Changing a minibinder against a Chloroflexota CoA pyrophosphatase

The binder covered a largely hydrophobic surface of CoA pyrophosphatase from Chloroflexota, made of several strands, neighbouring helices and loops, and the C-terminal tail. All structures and binding outcomes here were computed by a model, not measured.

Target sequence: MHSPLPGFQAQLEMSPRPRPFEPPPDIRPRQAGVLLLLYPVRDVLHLVLTMRPSTLNHHGGQISLPGGGWEEGDDSLQETALREAREEIGVPSAGIELLGPLTPFYVPPSNNCVHPFVAYLPQRPQFSPDPQEVAELLEVPLHLLLEPVTRREEDWIWRGATLHVPFYAVGGYKIWGATAILLAEFLALLTRPMP

Starting binder, an 80-residue miniprotein: MARRFRSVEEFRRAYREAKSPEERRRLMSDFLETFSREEGAESIRHKLFRKLLKRLLENPDDPRLRRLFEGFLDLYLRYR

Co-folded model of the target and the binder:
């Protein structure tokens, strides 16, 4: 049995405020798998995020973990995450070493329950992004996300209301929302005391 | 016979005090064996440590792999 995950409390640290409601009781969220893929670049662990091509401004472009919705033929949401990484950024499933899941998170705007899976490759993969899915790859040094100065907070106008938005500031990009929330749990897991 | 380490800190001290590449390799091999057998070894953080350590054992003179492992080890201990 694994140690308990940091869970919802860690997710709250990077949740925009006020928080969205839970899904209505009679609506079932779509299920999605996302991959938190770690790999070395020279002597520094990195992770990879994607920016979707969009004709609409979603607060400076939407930065996400590779991933997507479950489809018929996926044996699990872990398989969904692996399939989507292969499709979106060209990383083959072979060689990926799964380390375990994080806490699923509900995303109200898309009505998705997102299931993150942490994975490792021993070498930087050869990325082949699909330009219909990915406008840009963002390769983030892991230690940068752990630096306190990287975490910032702003007020944004979103759907006619003020939203207090924590985010990770990386290379001129703001990583926020579901992506930041899922990263917050992962980072807490890496930094919490050992038993 | 493999040396048993009770903690990551004990390993780090021994690793830093090692006087030769051969001693460091032996310490890493012992650490990997010990950590792979303990309860809690299936946590994400422990799995990641083992992957980095195993990679370094396969090419122990590679300075990039050494810095990668040592960097992660130091990061791990900084936030305890």
């Amino acid at each position: 049995m694994h140690s308990p995950l940091p869970g919802f409390q860690a997710q709250l640290e990077m949740s925009p405020r006020p928080r969205p409601f839970e899904p209505p009781p009679d609506i079932r969220p779509r299920q999605a798998g996302v991959l938190l893929l770690l790999y070395p670049v020279r002597d520094v662990l990195h992770l990879v995020l994607t920016m979707r091509p969009s004709t609409l401004n979603h607060h400076g472009g939407q930065i996400s973990l590779p991933g997507g919705g479950w489809e018929e033929g996926d044996d699990s949401l872990q398989e969904t995450a692996l399939r989507e990484a292969r499709e979106e950024i060209g990383v083959p499933s072979a060689g990926i070493e799964l380390l375990g899941p994080l806490t699923p998170f509900y995303v109200p705007p898309s009505n998705n329950c997102v299931h993150p899976f942490v994975a490792y490759l021993p070498q930087r993969p050869q990325f082949s992004p699909d330009p219909q899915e990915v406008a840009e790859l963002l390769e983030v040094p892991l230690h940068l996300l752990l630096e306190p100065v990287t975490r910032r907070e702003e007020d944004w106008i979103w759907r006619g209301a003020t939203l207090h938005v924590p985010f990770y500031a990386v290379g001129g990009y703001k990583i926020w929302g579901a992506t930041a929330i899922l990263l917050a749990e992962f980072l807490a897991l890496l930094t919490r005391p050992m038993p | 016979m493999a040396r048993r380490f009770r903690s990551v800190e004990e390993f780090r001290r021994a690793y830093r005090e090692a006087k030769s590449p051969e001693e460091r390799r032996r310490l890493m091999s012992d650490f990997l064996e010990t950590f792979s057998r303990e309860e809690g070894a299936e946590s994400i953080r422990h799995k990641l440590f083992r992957k980095l350590l195993k990679r370094l054992l396969e090419n122990p003179d590679d300075p990039r792999l050494r810095r990668l492992f040592e960097g992660f080890l130091d990061l791990y201990l900084r936030y305890r």

Most contacts came from the binder's third and fourth helices. Each variant was made from the best design so far, initially the starting binder, and compared with it.

The first variant, L48H, replaced a third-helix leucine resting on the target's Leu99 and Tyr120. It ranked far worse. The model could not place it reliably, perhaps because a polar ring suited this greasy strand surface poorly.

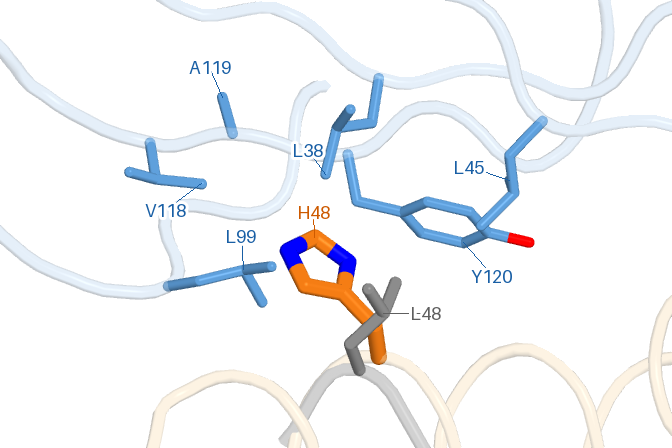
L48H on the earlier pose near target Leu99 and Tyr120, with the old side chain gray, the new one orange and target residues blue. Dashes in these pictures mark polar contacts in a single prediction; a bond that most other predictions lack is treated as absent in the text.

L68F changed a fourth-helix leucine nestled against the target's Pro40, Asp43, Val44 and Leu45. Predicted binding was much weaker, with no dependable pose. Phenylalanine is also hydrophobic, so its shape may have been the problem.

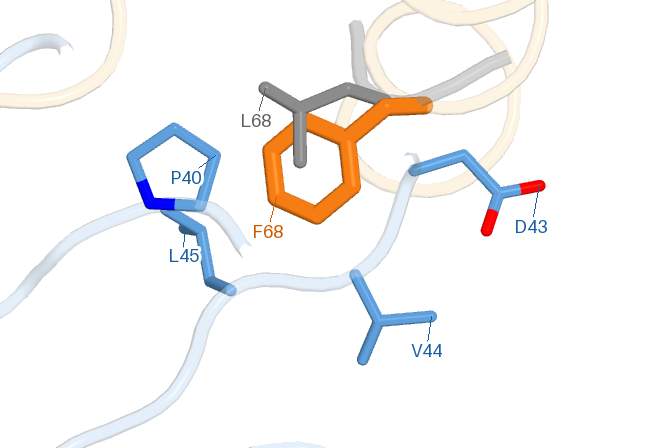
L68F on the earlier pose near target Pro40, Asp43, Val44 and Leu45.

Next, R45Y, L48F, L68M and Y76L came together. Binder Arg45 had hydrogen-bonded to the backbone of target Leu189, Leu190 and Arg192, Tyr76 had grazed Leu190 and Met194, and both leucines had made the contacts just described. The variant was predicted to bind far worse. Its placement was uncertain, and no single change could be blamed.

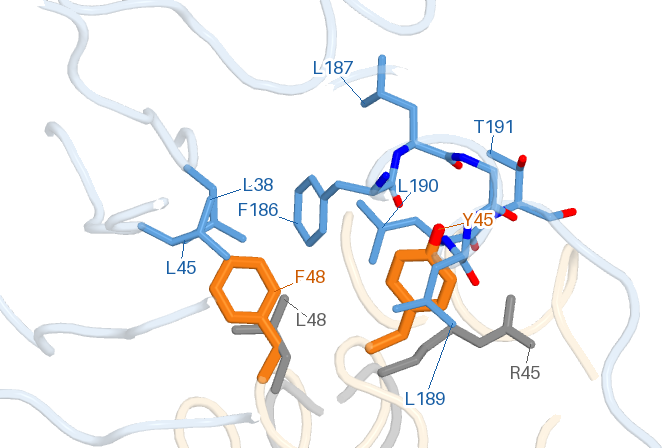
R45Y and L48F on the earlier pose near target Leu38, Leu45, Leu189 and Leu190.

I44T altered a third-helix isoleucine lying against the target's Leu99, Gly100, Val118 and Leu189. It was predicted to destabilize the complex greatly, and no convincing pose emerged. Threonine keeps the branched shape but is smaller and polar, probably a poor match for these nonpolar neighbours.

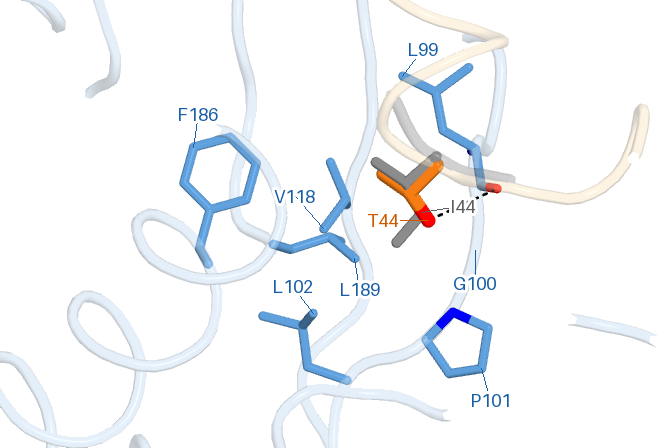
I44T near target Leu99, Gly100, Val118 and Leu189.

Another variant combined E42D, R67F, L68I and Y76H. Besides the Leu68 and Tyr76 sites, this involved binder Glu42, whose backbone hydrogen-bonded to target His2, and Arg67, which formed a salt bridge with target Asp43. It ranked far worse and lacked a trustworthy pose. Losing the salt bridge and reshaping position 68 were both plausible causes.

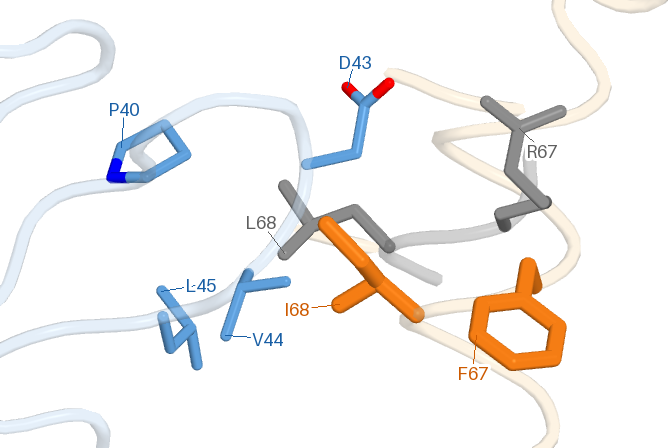
L68I and R67F near target Pro40, Asp43, Val44 and Leu45.

L48P, K51E, L68V and L75P followed. Along with the two leucines already tested, they replaced Lys51, which touched target Tyr120 and paired with Glu97, and Leu75, which touched target Leu146. Predicted binding fell sharply, leaving the pose unresolved. Prolines may have disrupted both helices, and the new glutamate may have repelled Glu97.

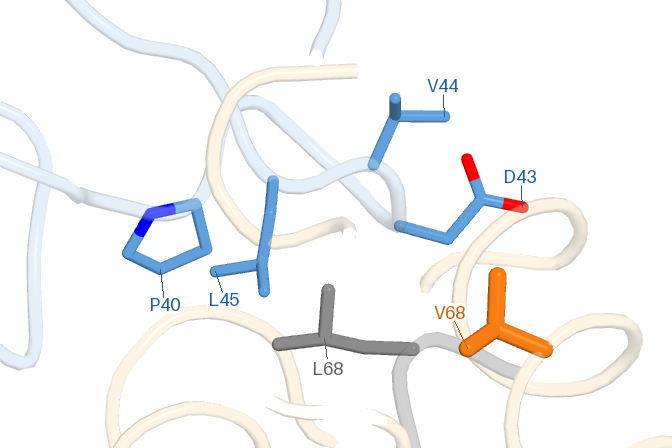
L68V on the earlier pose near target Pro40, Asp43, Val44 and Leu45.

R55L removed a third-helix arginine that lay against target Pro122 and hydrogen-bonded to its backbone. The variant ranked far worse and could not be positioned reliably. A greasy side chain may have been unwelcome at this edge of the interface.

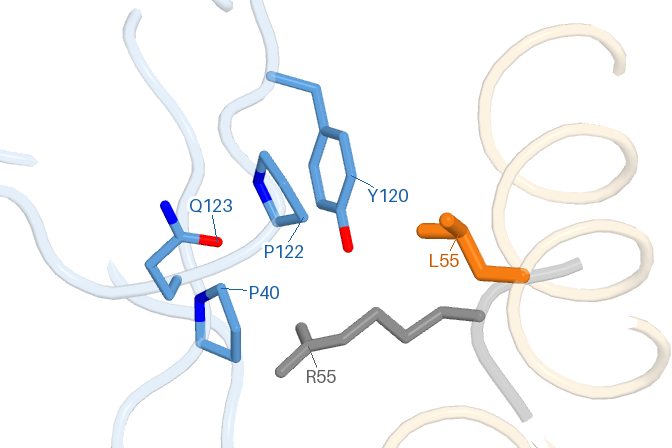
R55L near target Tyr120 and Pro122.

I44W, R64Y, L68M and Y79M were then tried together. Ile44 and Leu68 had occupied their hydrophobic sites, Arg64 had brushed target Arg42 and Asp43, and Tyr79 had leaned on target Thr191. The set was predicted to destabilize the complex severely. No clear pose was found; crowding by tryptophan was one possible cause among several.

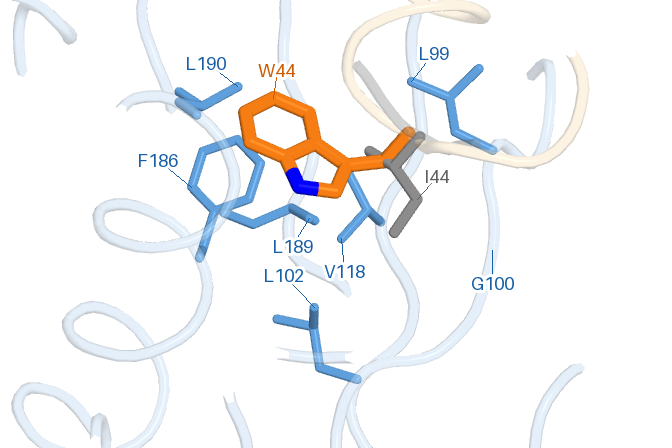
I44W on the earlier pose near target Leu99, Val118 and Leu189.

R55F put an aromatic ring in place of the arginine bonded to target Pro122. Predicted binding was far weaker, without a credible pose. Like leucine, phenylalanine offered a nonpolar surface where a polar one may have been preferred.

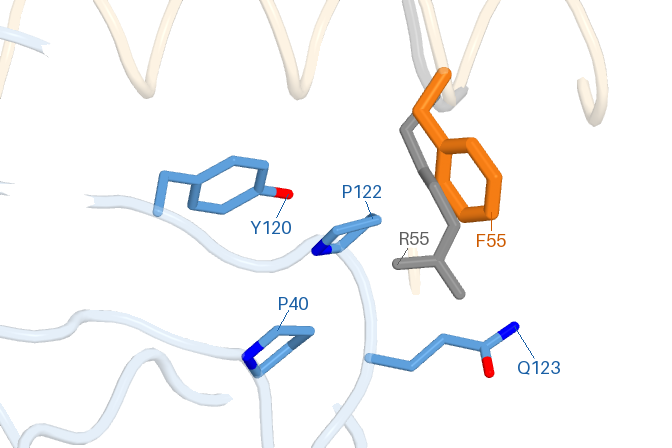
R55F on the earlier pose near target Tyr120 and Pro122.

Y76A trimmed the fourth-helix tyrosine that only skimmed target Leu190 and Met194. This variant ranked better and became the best design so far. Alanine made little contact itself, but binder Leu75 now reached target Leu142 and His143, and Phe35 reached Met194. Removing the ring may have let its neighbours settle closer.

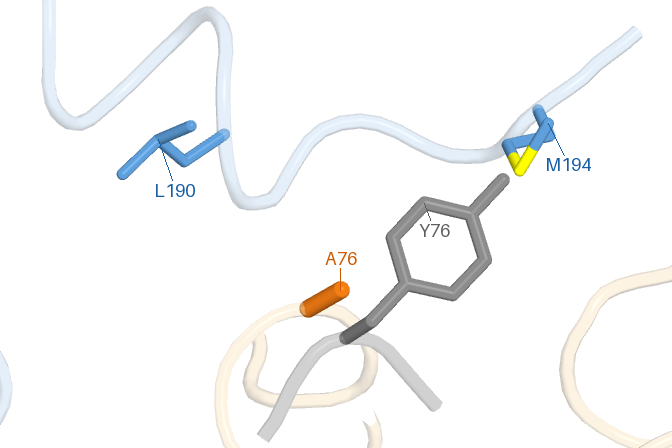
Y76A near target Leu190 and Met194.

On that background came A41L, E42Q, I44V and L68N. Ala41 had no lasting contact and Glu42 hardly met target His2, whereas Ile44 and Leu68 still filled their sites, with Ile44 also reaching target Leu102. The variant was predicted to bind much worse, and its pose was uncertain. Shrinking Ile44 and making position 68 polar seemed the likeliest causes.

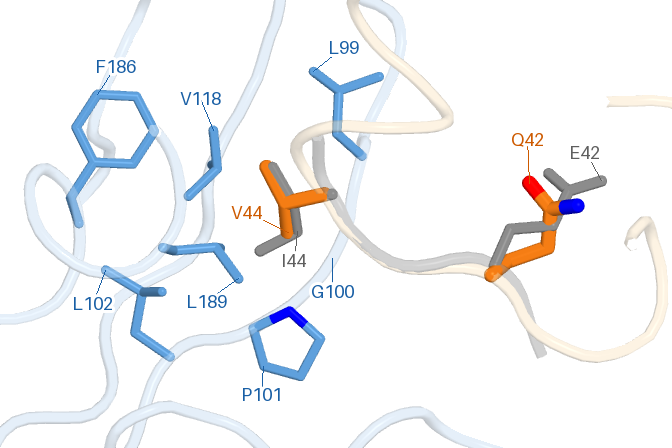
I44V and E42Q, shown with target Leu99, Leu102, Val118 and Leu189.

The next variant carried K47R, R55D, R64D and A76M. Lys47 had hydrogen-bonded to the backbone of target Leu99, Arg55 by now only rested on Pro122, and Arg64 and Ala76 had made glancing contacts. The changes were predicted to stabilize the complex and were all carried forward. Arg47 kept the hydrogen bond, Met76 met target Met194, and Asp64 lay against target Arg42, though also near the like-charged Asp43. Asp55 made little contact, so arginine was not essential there, and Lys51 lost its salt bridge. The new packing may have helped, but no change was isolated.

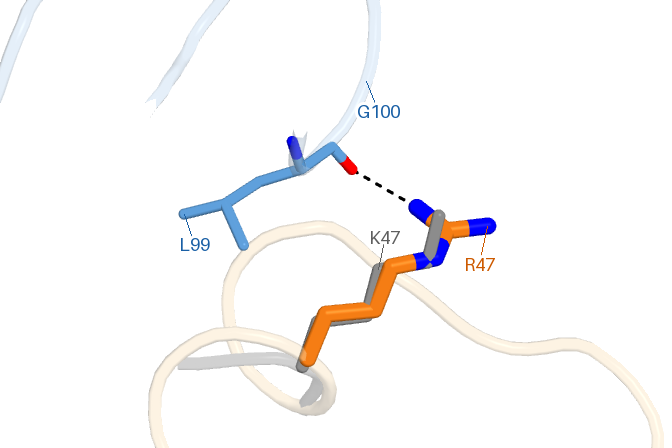
K47R near target Leu99 and Gly100.

E42D, K51A, L52I and L65K came next. Lys51 and Leu52 had both touched target Tyr120, while Glu42 and Leu65 had no stable partners. Predicted binding was stronger, making this the best design so far. Ala51 and Ile52 stayed on Tyr120, and Lys65 hydrogen-bonded to the backbone of target Pro122. Binder Phe31 and Phe35 met target Met194, and Glu39 formed a salt bridge with Arg192. Together these gains probably outweighed some contacts that Arg45 lost.

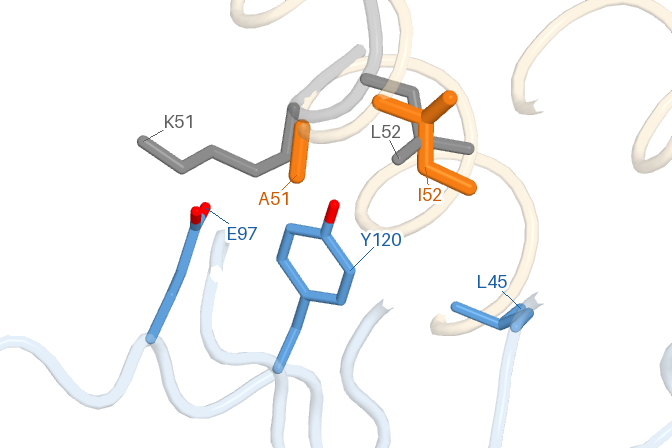
K51A and L52I near target Leu45, Glu97 and Tyr120.

R45Q, R47K, I52L and R80Q were applied to that design. Arg45 had bonded to the backbone of target Leu190 and Arg192, Arg47 and Ile52 had touched Leu99 and Tyr120 respectively, and Arg80 had grazed Thr191. The variant ranked worse. All the new residues touched the target, but Gln45 made no backbone hydrogen bonds and the Glu39 salt bridge vanished, losses that may explain the result.

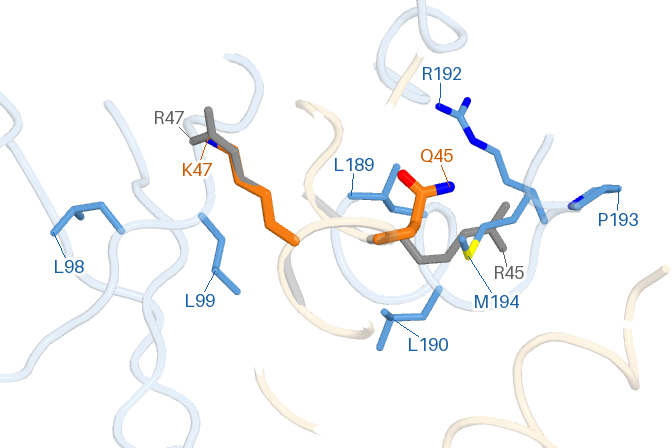
R45Q and R47K near target Leu99, Leu189, Leu190 and Arg192.

S7M, F35R, R45L and M76N replaced the same arginine, the phenylalanine on target Met194, and Ser7 and Met76, which made only faint contacts. Predicted binding was weaker. Binder Leu45 lay against target Leu190 and Met194, and Asn76 bonded to the Arg192 backbone, but both phenylalanine contacts with Met194 and the Glu39 salt bridge disappeared. Again, extra packing apparently failed to replace the polar contacts around the tail.

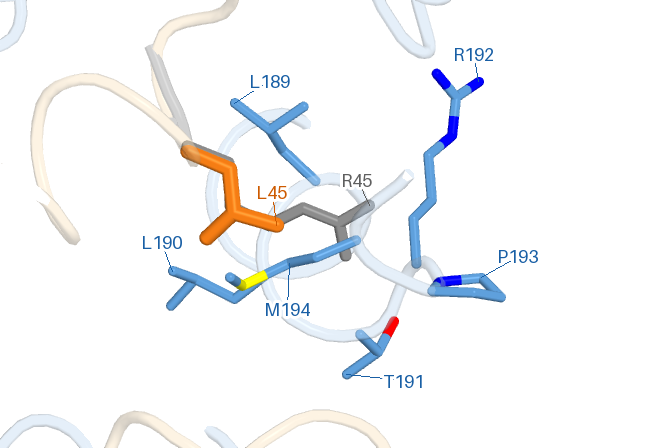
R45L near target Leu190, Arg192 and Met194.

F49L changed a third-helix residue with no persistent target contact. It ranked about the same and was not kept. Leu49 found no partner either, and elsewhere new contacts with the target's tail may have offset the loss of Lys65's hydrogen bond.

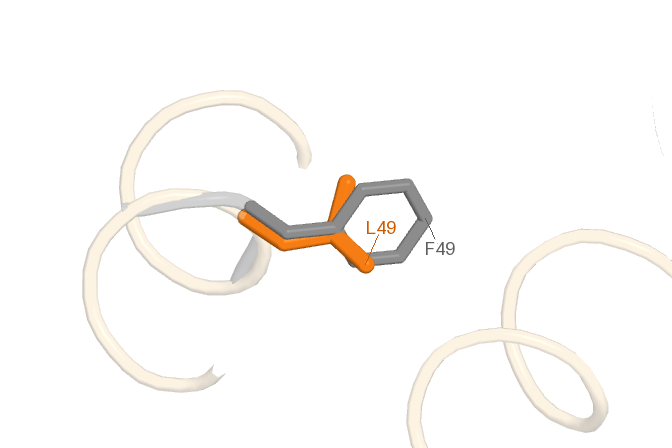
F49L, with no target residue close enough to be drawn.

The best design overall was therefore the one completed by E42D, K51A, L52I and L65K, which also carried K47R, R55D, R64D and Y76M. It ranked far better than the starting binder and had a confidently predicted interface.

Final binder: MARRFRSVEEFRRAYREAKSPEERRRLMSDFLETFSREEGADSIRHRLFRAILKDLLENPDDPDKRRLFEGFLDLMLRYR

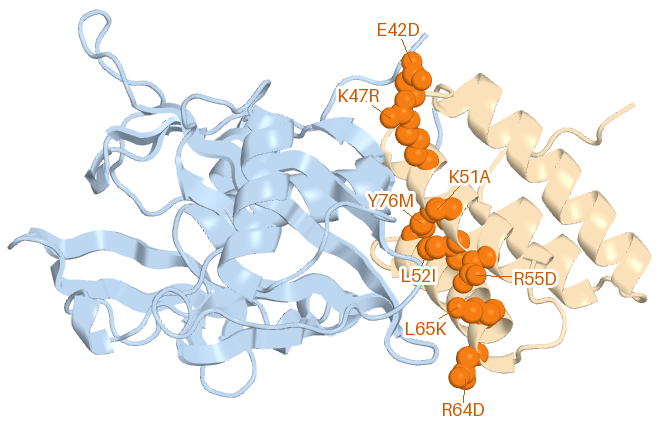
The final complex, with the target pale blue, the binder pale orange and side chains differing from the start as orange spheres.

Against this target, the predictions favor an aliphatic core: binder Ile44 on target Leu99, Val118 and Leu189, Leu48 on Leu99 and Tyr120, and Leu68 between Pro40 and Leu45. Every variant altering these ranked far worse, including single changes to threonine, histidine and phenylalanine, respectively. Binder Phe72 and Leu75 extended that hydrophobic contact toward target Leu190 and Leu146.

Around the core, the predictions favor polar links: binder Arg45 and Lys65 to the target's backbone, Arg67 to Asp43, and Glu39 to Arg192, although none was tested alone. At position 76, alanine or methionine appeared preferable to tyrosine. They argue against leucine or phenylalanine at 55, prolines within the contact helices, and polar or reshaped side chains in the core.